User: The target is a bacterial DUF2249 domain-containing protein: MILDNRGLEPPQPMMRTLAALETLKDGETLTIINDRRPMFLYEQLDELGYSYETAERNDGSFQITITKG

The starting design is an 87-residue minibinder: SEAEEIEEMAADLFGPTDDVASLERQAAGLRIMIALRERRIRAARRPSRRSLRILAILLLALALALRRIRRVRRRGGGSAASRQQQQ

Computed backbone of the complex, before any changes:
Amino acid sequence: MILDNRGLEPPQPMMRTLAALETLKDGETLTIINDRRPMFLYEQLDELGYSYETAERNDGSFQITITKG
Amino acid sequence: SEAEEIEEMAADLFGPTDDVASLERQAAGLRIMIALRERRIRAARRPSRRSLRILAILLLALALALRRIRRVRRRGGGSAASRQQQQ
């Protein structure tokens, strides 16, 4: 599942991401595209036990792939 | 540095702008996040340090957003905002 958060004002990218994670099944991934590194989201992913990998895109935005478990 | 980390985390929660309508929307989102976090902490018998820190950061972001709204509205009514840097 891909969620494009570019152009949204805070805290909408974080709220949308956390809501999408609630629907995620084991083994599924959520990929988000954000204008900047979502440092506060990482704190919450750590608390919830999700893993994530961050890659910078050619346009300077960030792609974060989140995996349950 | 700690200040840089806090600023980076705050940017997830609060975007600096002089648009009051935008600031009010951001504050409303923060209030929702705070309410949800408070319910999670209340349901936990021993909330973790990380969970409490998350709440503290949310509260700080809301306070900053509300302070900015007051500052912007004061500018619209006058220019006596010299003390705002310390609040």
């Amino acid at each position: 599942m891909i969620l494009d958060n570019r152009g949204l004002e805070p805290p909408q990218p974080m709220m949308r991401t956390l809501a999408a994670l609630e629907t995620l099944k084991d083994g599924e991934t959520l990929t988000i595209i954000n204008d900047r590194r979502p440092m506060f989201l990482y704190e919450q992913l750590d608390e919830l036990g999700y893993s994530y990998e961050t890659a910078e895109r050619n346009d300077g935005s960030f792609q974060i792939t989140i995996t349950k478990g | 540095s700690e200040a840089e980390e806090i600023e980076e985390m705050a940017a997830d929660l609060f975007g600096p702008t002089d648009d009051v309508a935008s600031l009010e929307r951001q504050a409303a989102g923060l209030r929702i996040m705070i309410a949800l976090r408070e319910r999670r902490i209340r349901a936990a018998r021993r909330p973790s340090r990380r969970s409490l820190r998350i709440l503290a950061i949310l509260l700080l972001a809301l306070a900053l957003a509300l302070r900015r709204i007051r500052r912007v509205r004061r500018r619209g009514g006058g220019s006596a905002a010299s003390r705002q840097q310390q609040q």

How does it sit on the target?

Reply: Its structures and outcomes alike are computed rather than measured, so every verdict on binding is a prediction from a modelled interface. The binder's first and third helices gather nonpolar side chains around target Phe40, while its second helix lies across target Glu9, Pro11, Met14 and Met15. Binder arginines form salt bridges with target Glu9, Glu43, Asp46 and Glu47, and binder Asp12 pairs with target Arg36. Each mutant is compared with the parent, the best design so far.

User: Binder Gln26, in the second helix, rests against target Glu9. What does Q26V do?

Reply: The mutant is a far poorer predicted binder, with no reliable placement on the target. Valine may be too short and nonpolar to suit that acidic neighbour.

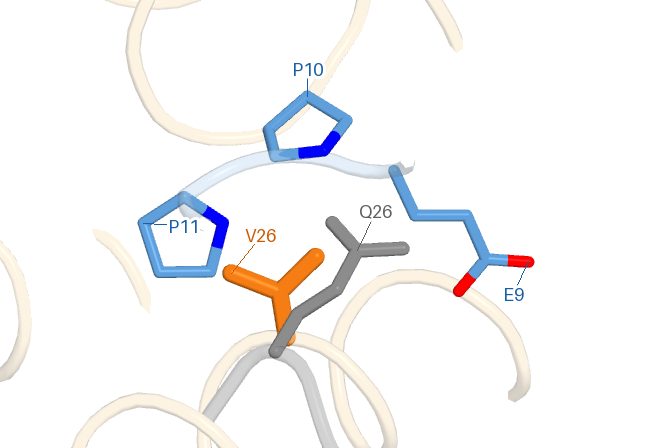
Q26V is shown with the old side chain gray, the new one orange, and target Glu9, Pro10 and Pro11 blue. Only one of the repeated predictions is pictured each time, with dashes for its possible hydrogen bonds; only those that persist from model to model count as bonds in the text.

User: What about M9F+A11S+R50W? In the first helix, Met9 touches target Phe40 and Glu43, and Ala11 has no steady contact. In the third, Arg50 pairs with target Glu43 and Asp46 and touches Glu47.

Reply: The modelled interface deteriorates sharply, leaving no dependable pose. The aromatic rings may fit badly, but no substitution can be blamed individually.

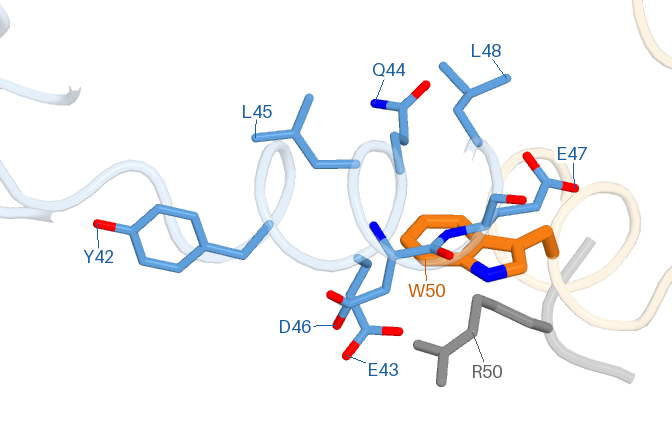
R50W is overlaid on the parent's pose near target Glu43, Asp46 and Glu47.

User: Ile57, in the third helix, leans on target Phe40. How does I57E fare?

Reply: The modelled interaction gets much weaker, and the binder's position becomes uncertain. A charged carboxylate is probably a poor replacement for hydrocarbon against that ring.

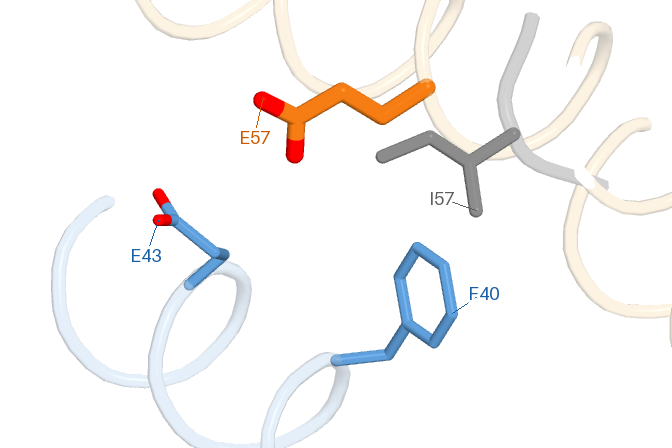
I57E appears beside target Phe40 and Glu43.

User: And L13T? This first-helix leucine contacts target Met14 and Phe40.

Reply: It is a far better predicted binder and becomes the parent. Thr13 retains only the target Phe40 contact, and binder Arg37 loses its hydrogen bond to target Gln44. Those losses don't explain the gain, though a smaller side chain might let the helices settle more comfortably.

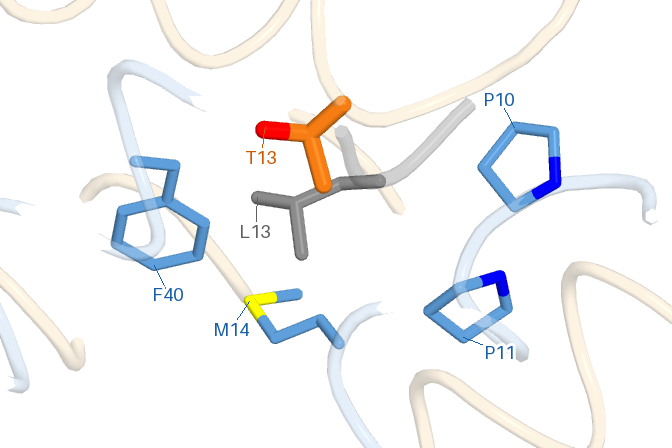
L13T is drawn with target Pro10, Pro11, Met14 and Phe40.

User: Second-helix Arg25 lies against target Glu9 and forms a salt bridge with it. What happens with R25K?

Reply: The modelled interaction weakens greatly. Lys25 keeps the charge but makes no lasting target contact, suggesting that arginine's reach and broad guanidinium group matter here.

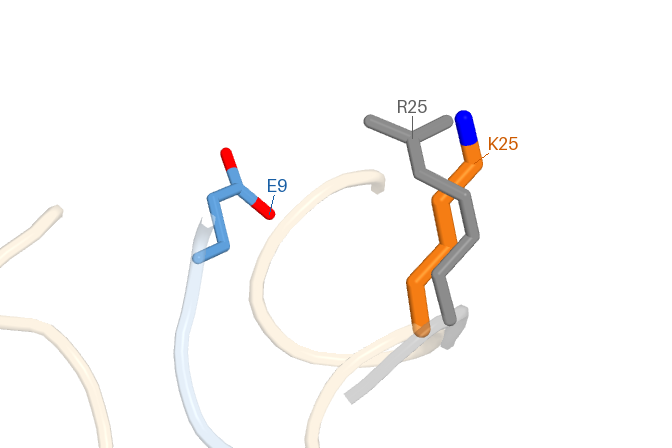
R25K is shown with target Glu9.

User: How about G29N+R50K+L58F? Second-helix Gly29 grazes target Pro11 and Met15. In the third helix, Arg50 pairs with target Glu43 and Asp46, and Leu58 meets target Phe40.

Reply: This is a much poorer predicted binder, without a trustworthy pose. Extra bulk at binder position 29 or 58 could crowd the interface, but the effects can't be separated.

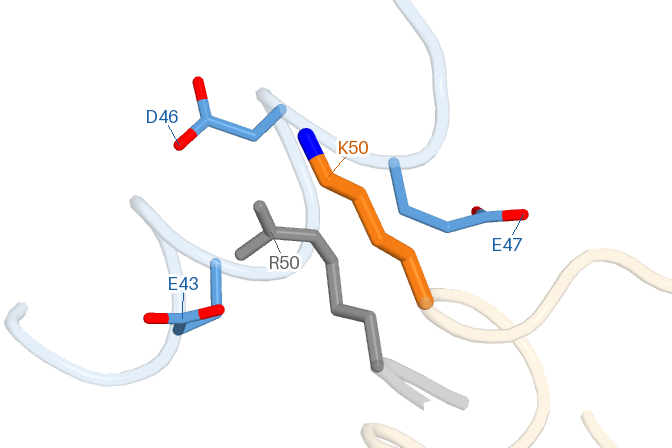
R50K appears with target Glu43, Asp46 and Glu47.

User: And S22Y+G29V+I54W? Second-helix Ser22 hydrogen-bonds to target Glu9, binder Gly29 skims target Pro11 and Met15, and third-helix Ile54 nestles among target Phe40, Glu43, Gln44 and Glu47.

Reply: The modelled interface deteriorates severely, and no clear arrangement emerges. Every substitution adds bulk, so crowding is plausible, though its source is unresolved.

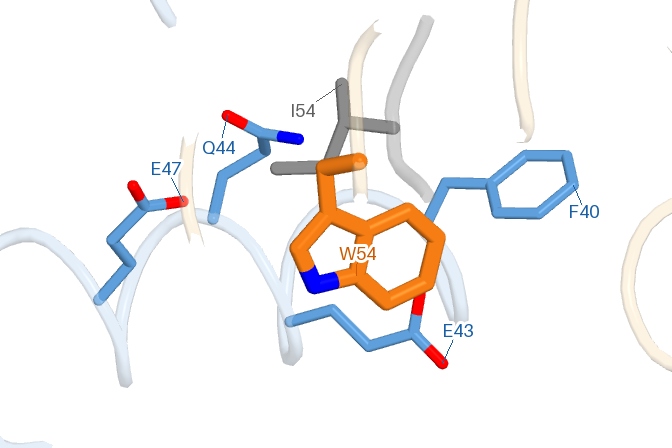
I54W is drawn among target Phe40, Glu43, Gln44 and Glu47.

User: What does A11K+R50S+A65V do? Binder Arg50 has its salt bridges to target Glu43 and Asp46, while the alanines, in the first and third helices, lack steady target contacts.

Reply: The modelled interaction gets stronger, and all three substitutions carry forward. Ser50 touches target Glu47, while binder Lys11 and Val65 make no steady contact. The old salt bridges seem dispensable here, but no single change can take the credit.

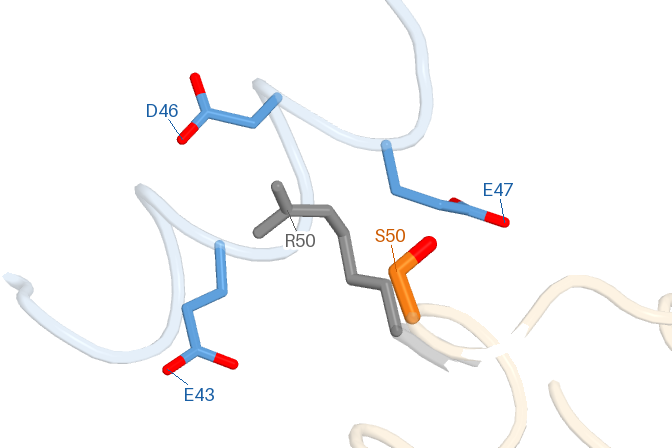
R50S is shown beside target Glu43, Asp46 and Glu47.

User: Binder Asp18 sits in a loop without regularly touching the target. What about D18N?

Reply: The mutant is a far poorer predicted binder. Asn18 finds no target partner either, and binder Gln26 loses a contact it has with target Pro10 in the parent. Removing the charge might shift the loop and the adjoining helix.

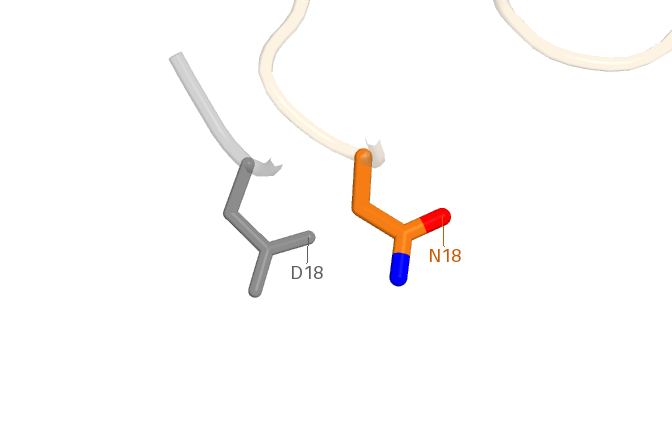
D18N is shown with no target residue close enough to draw.

User: And S82A, at a fourth-helix serine with no stable target contact?

Reply: The modelled interaction gets much weaker. Ala82 also stays clear of the target, and binder Gln26 again loses target Pro10. The contacts don't explain how this distant change acts.

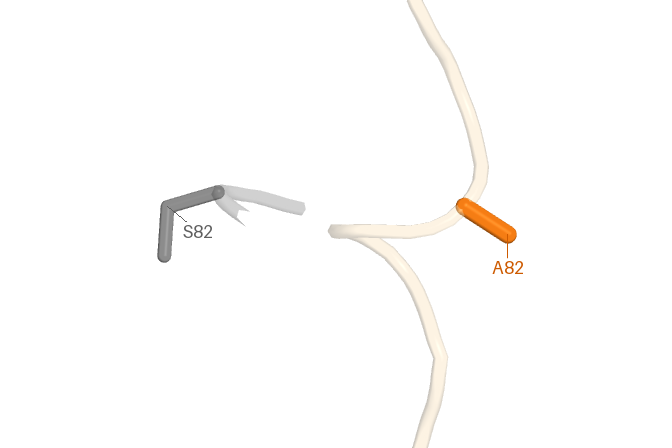
S82A is shown with the parent overlaid on the mutant's pose and no target residue nearby.

User: Binder Asp19 is another loop residue lacking a steady target contact. How does D19N compare?

Reply: It is a poorer predicted binder. Asn19 gains no contact, so the interface offers no evident reason.

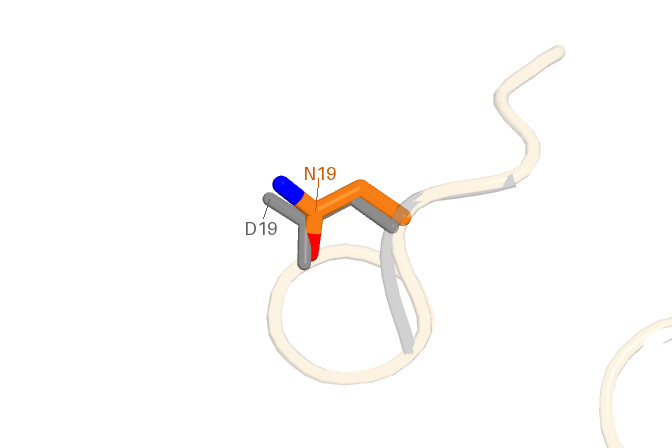
D19N appears with no target residue in drawing range.

User: Binder Thr13 rests on target Phe40. What follows from T13Y?

Reply: The modelled interface deteriorates greatly, even though Tyr13 reaches target Pro11 and Met14 as well as Phe40. As with leucine, a larger residue touches more yet fares worse, which suggests limited room.

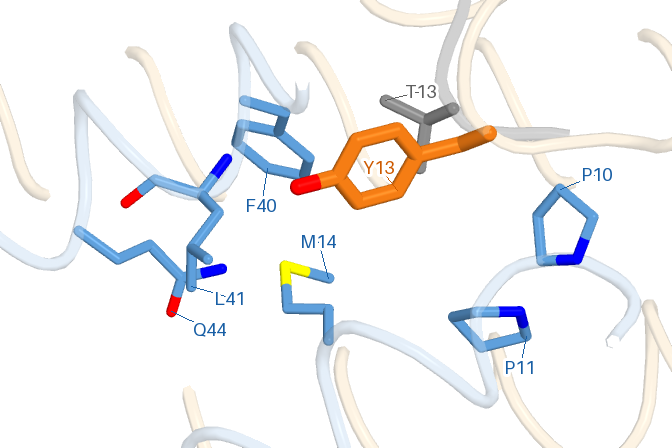
T13Y is drawn with target residues including Pro11, Met14 and Phe40.

User: Third-helix Arg53 forms a salt bridge with target Glu43. What about R53E?

Reply: The result is a far poorer predicted binder with no settled pose. Reversing the charge probably turns attraction into repulsion along the target's acidic helix.

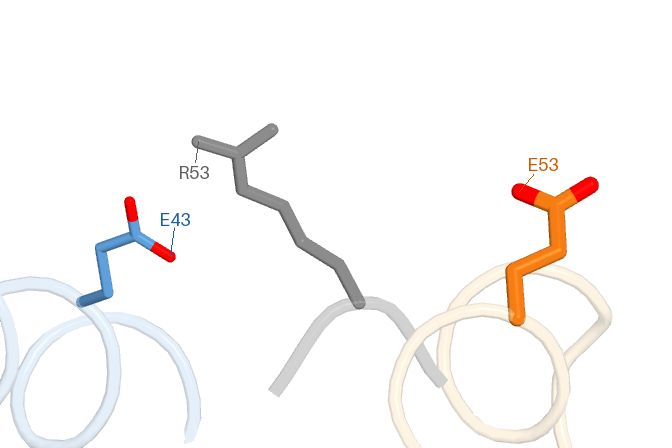
R53E is overlaid on the parent's pose beside target Glu43.

User: And R37A, where a second-helix arginine pairs with target Glu47?

Reply: The modelled interaction gets weaker. Ala37 has no steady contact, and although binder Ser48 gains a hydrogen bond to target Glu47, that apparently fails to make up for the salt bridge.

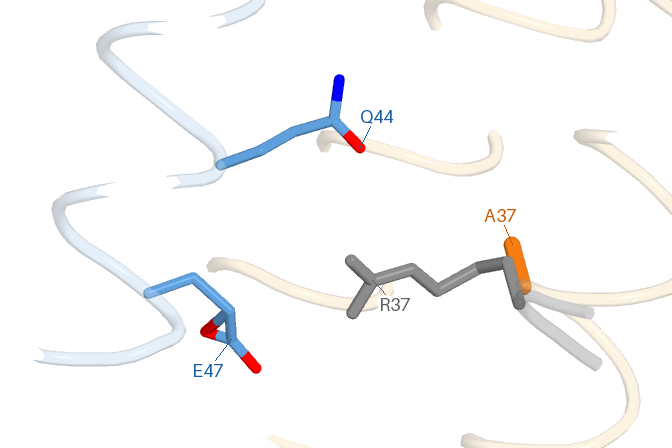
R37A appears with target Gln44 and Glu47.

User: In this parent, binder Met9 lies against target Met39 and Phe40. What does M9E do?

Reply: The modelled interface deteriorates sharply, and the binder can't be placed reliably. Burying a charge against those nonpolar side chains is likely costly.

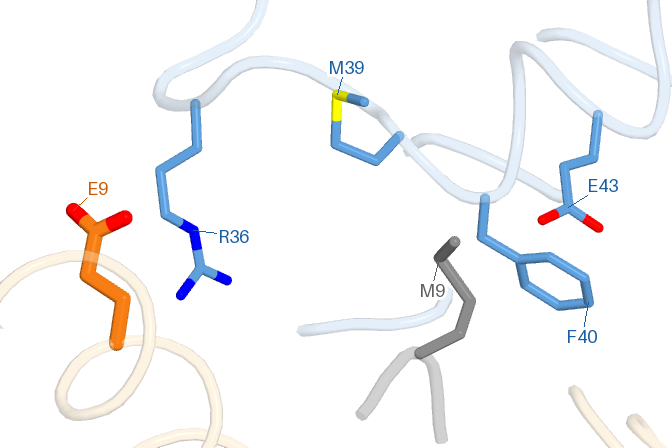
M9E is overlaid on the parent's pose near target Arg36, Met39, Phe40 and Glu43.

User: How about M9R+R53P+L58E? Binder Met9 touches target Met39 and Phe40, binder Arg53 pairs with target Glu43, and binder Leu58 meets target Phe40.

Reply: This mutant is a much poorer predicted binder, lacking a credible pose. Charges in the nonpolar patch, removal of the salt bridge and a helix-disrupting proline could each contribute.

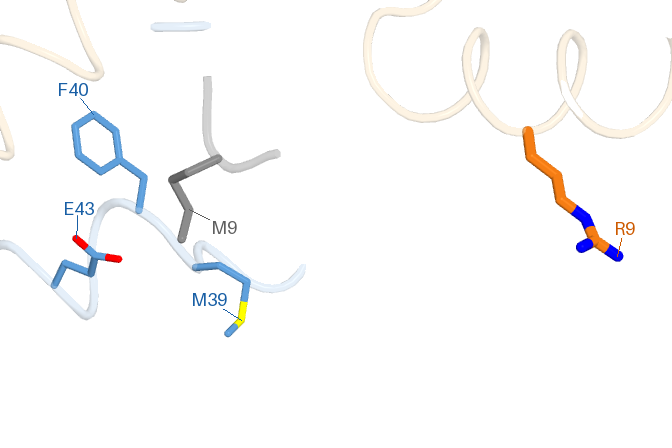
M9R is overlaid on the parent's pose by target Met39, Phe40 and Glu43.

User: What does T13F do to the binder threonine resting on target Phe40?

Reply: The modelled interaction gets far weaker, with no dependable placement. Phenylalanine, like tyrosine, is probably too bulky for this spot.

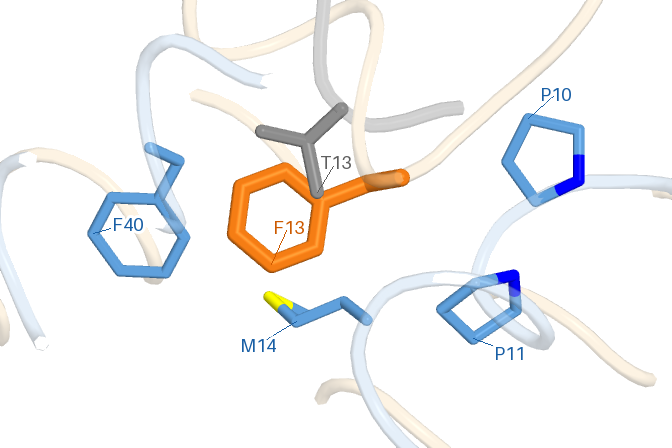
T13F is shown with target Pro10, Pro11, Met14 and Phe40.

User: Gly15, in the binder's loop, just brushes target Pro10. And G15S?

Reply: The modelled interface improves, and the substitution is kept. Ser15 now packs against target Pro10, perhaps filling a small gap while making the loop less flexible.

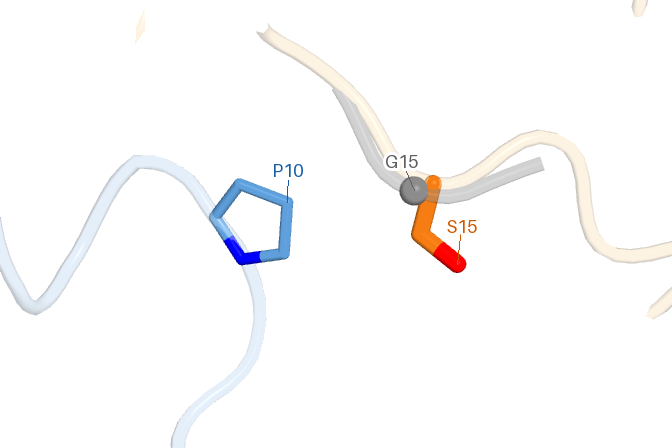
G15S appears beside target Pro10.

User: Which design comes out best, and what does this target want?

Reply: The best carries A11K+L13T+G15S+R50S+A65V. It has a confidently modelled interface and is a far better predicted binder than the start: SEAEEIEEMAKDTFSPTDDVASLERQAAGLRIMIALRERRIRAARRPSRSSLRILAILLLALALVLRRIRRVRRRGGGSAASRQQQQ

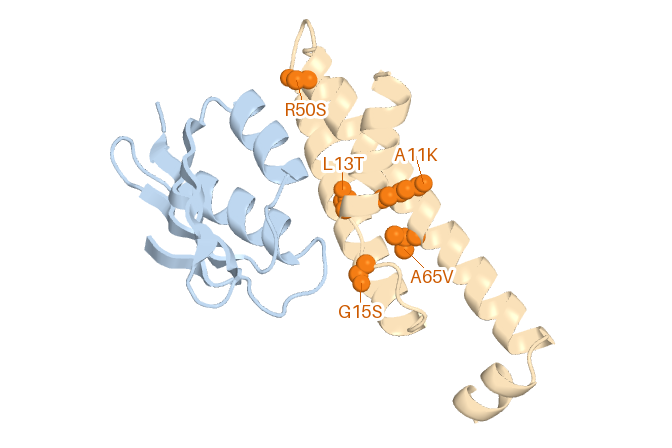
The final complex shows the target in pale blue and the binder in pale orange, with side chains that differ from the start as orange spheres.

The predictions favor a nonpolar cluster around target Phe40, made of binder Met9, Ile54, Ile57 and Leu58, with the clearest evidence at positions 9 and 57. Beside it, binder position 13 prefers small threonine to leucine or an aromatic ring, and position 15 prefers serine to glycine against target Pro10. Binder Leu30, Ile32 and Met33 cover target Pro11, Met14 and Met15, though no mutant tests them.

Around that core, they favor binder Arg25 and Gln26 at target Glu9, binder Arg37 at target Glu47, and binder Arg53 at target Glu43. Binder position 50 can do without arginine, at least alongside A11K+A65V. The predictions argue against acidic residues facing target Phe40 or Glu43 and against several bulky additions at once. They also favor keeping binder Asp18, Asp19 and Ser82, even though none steadily touches the target.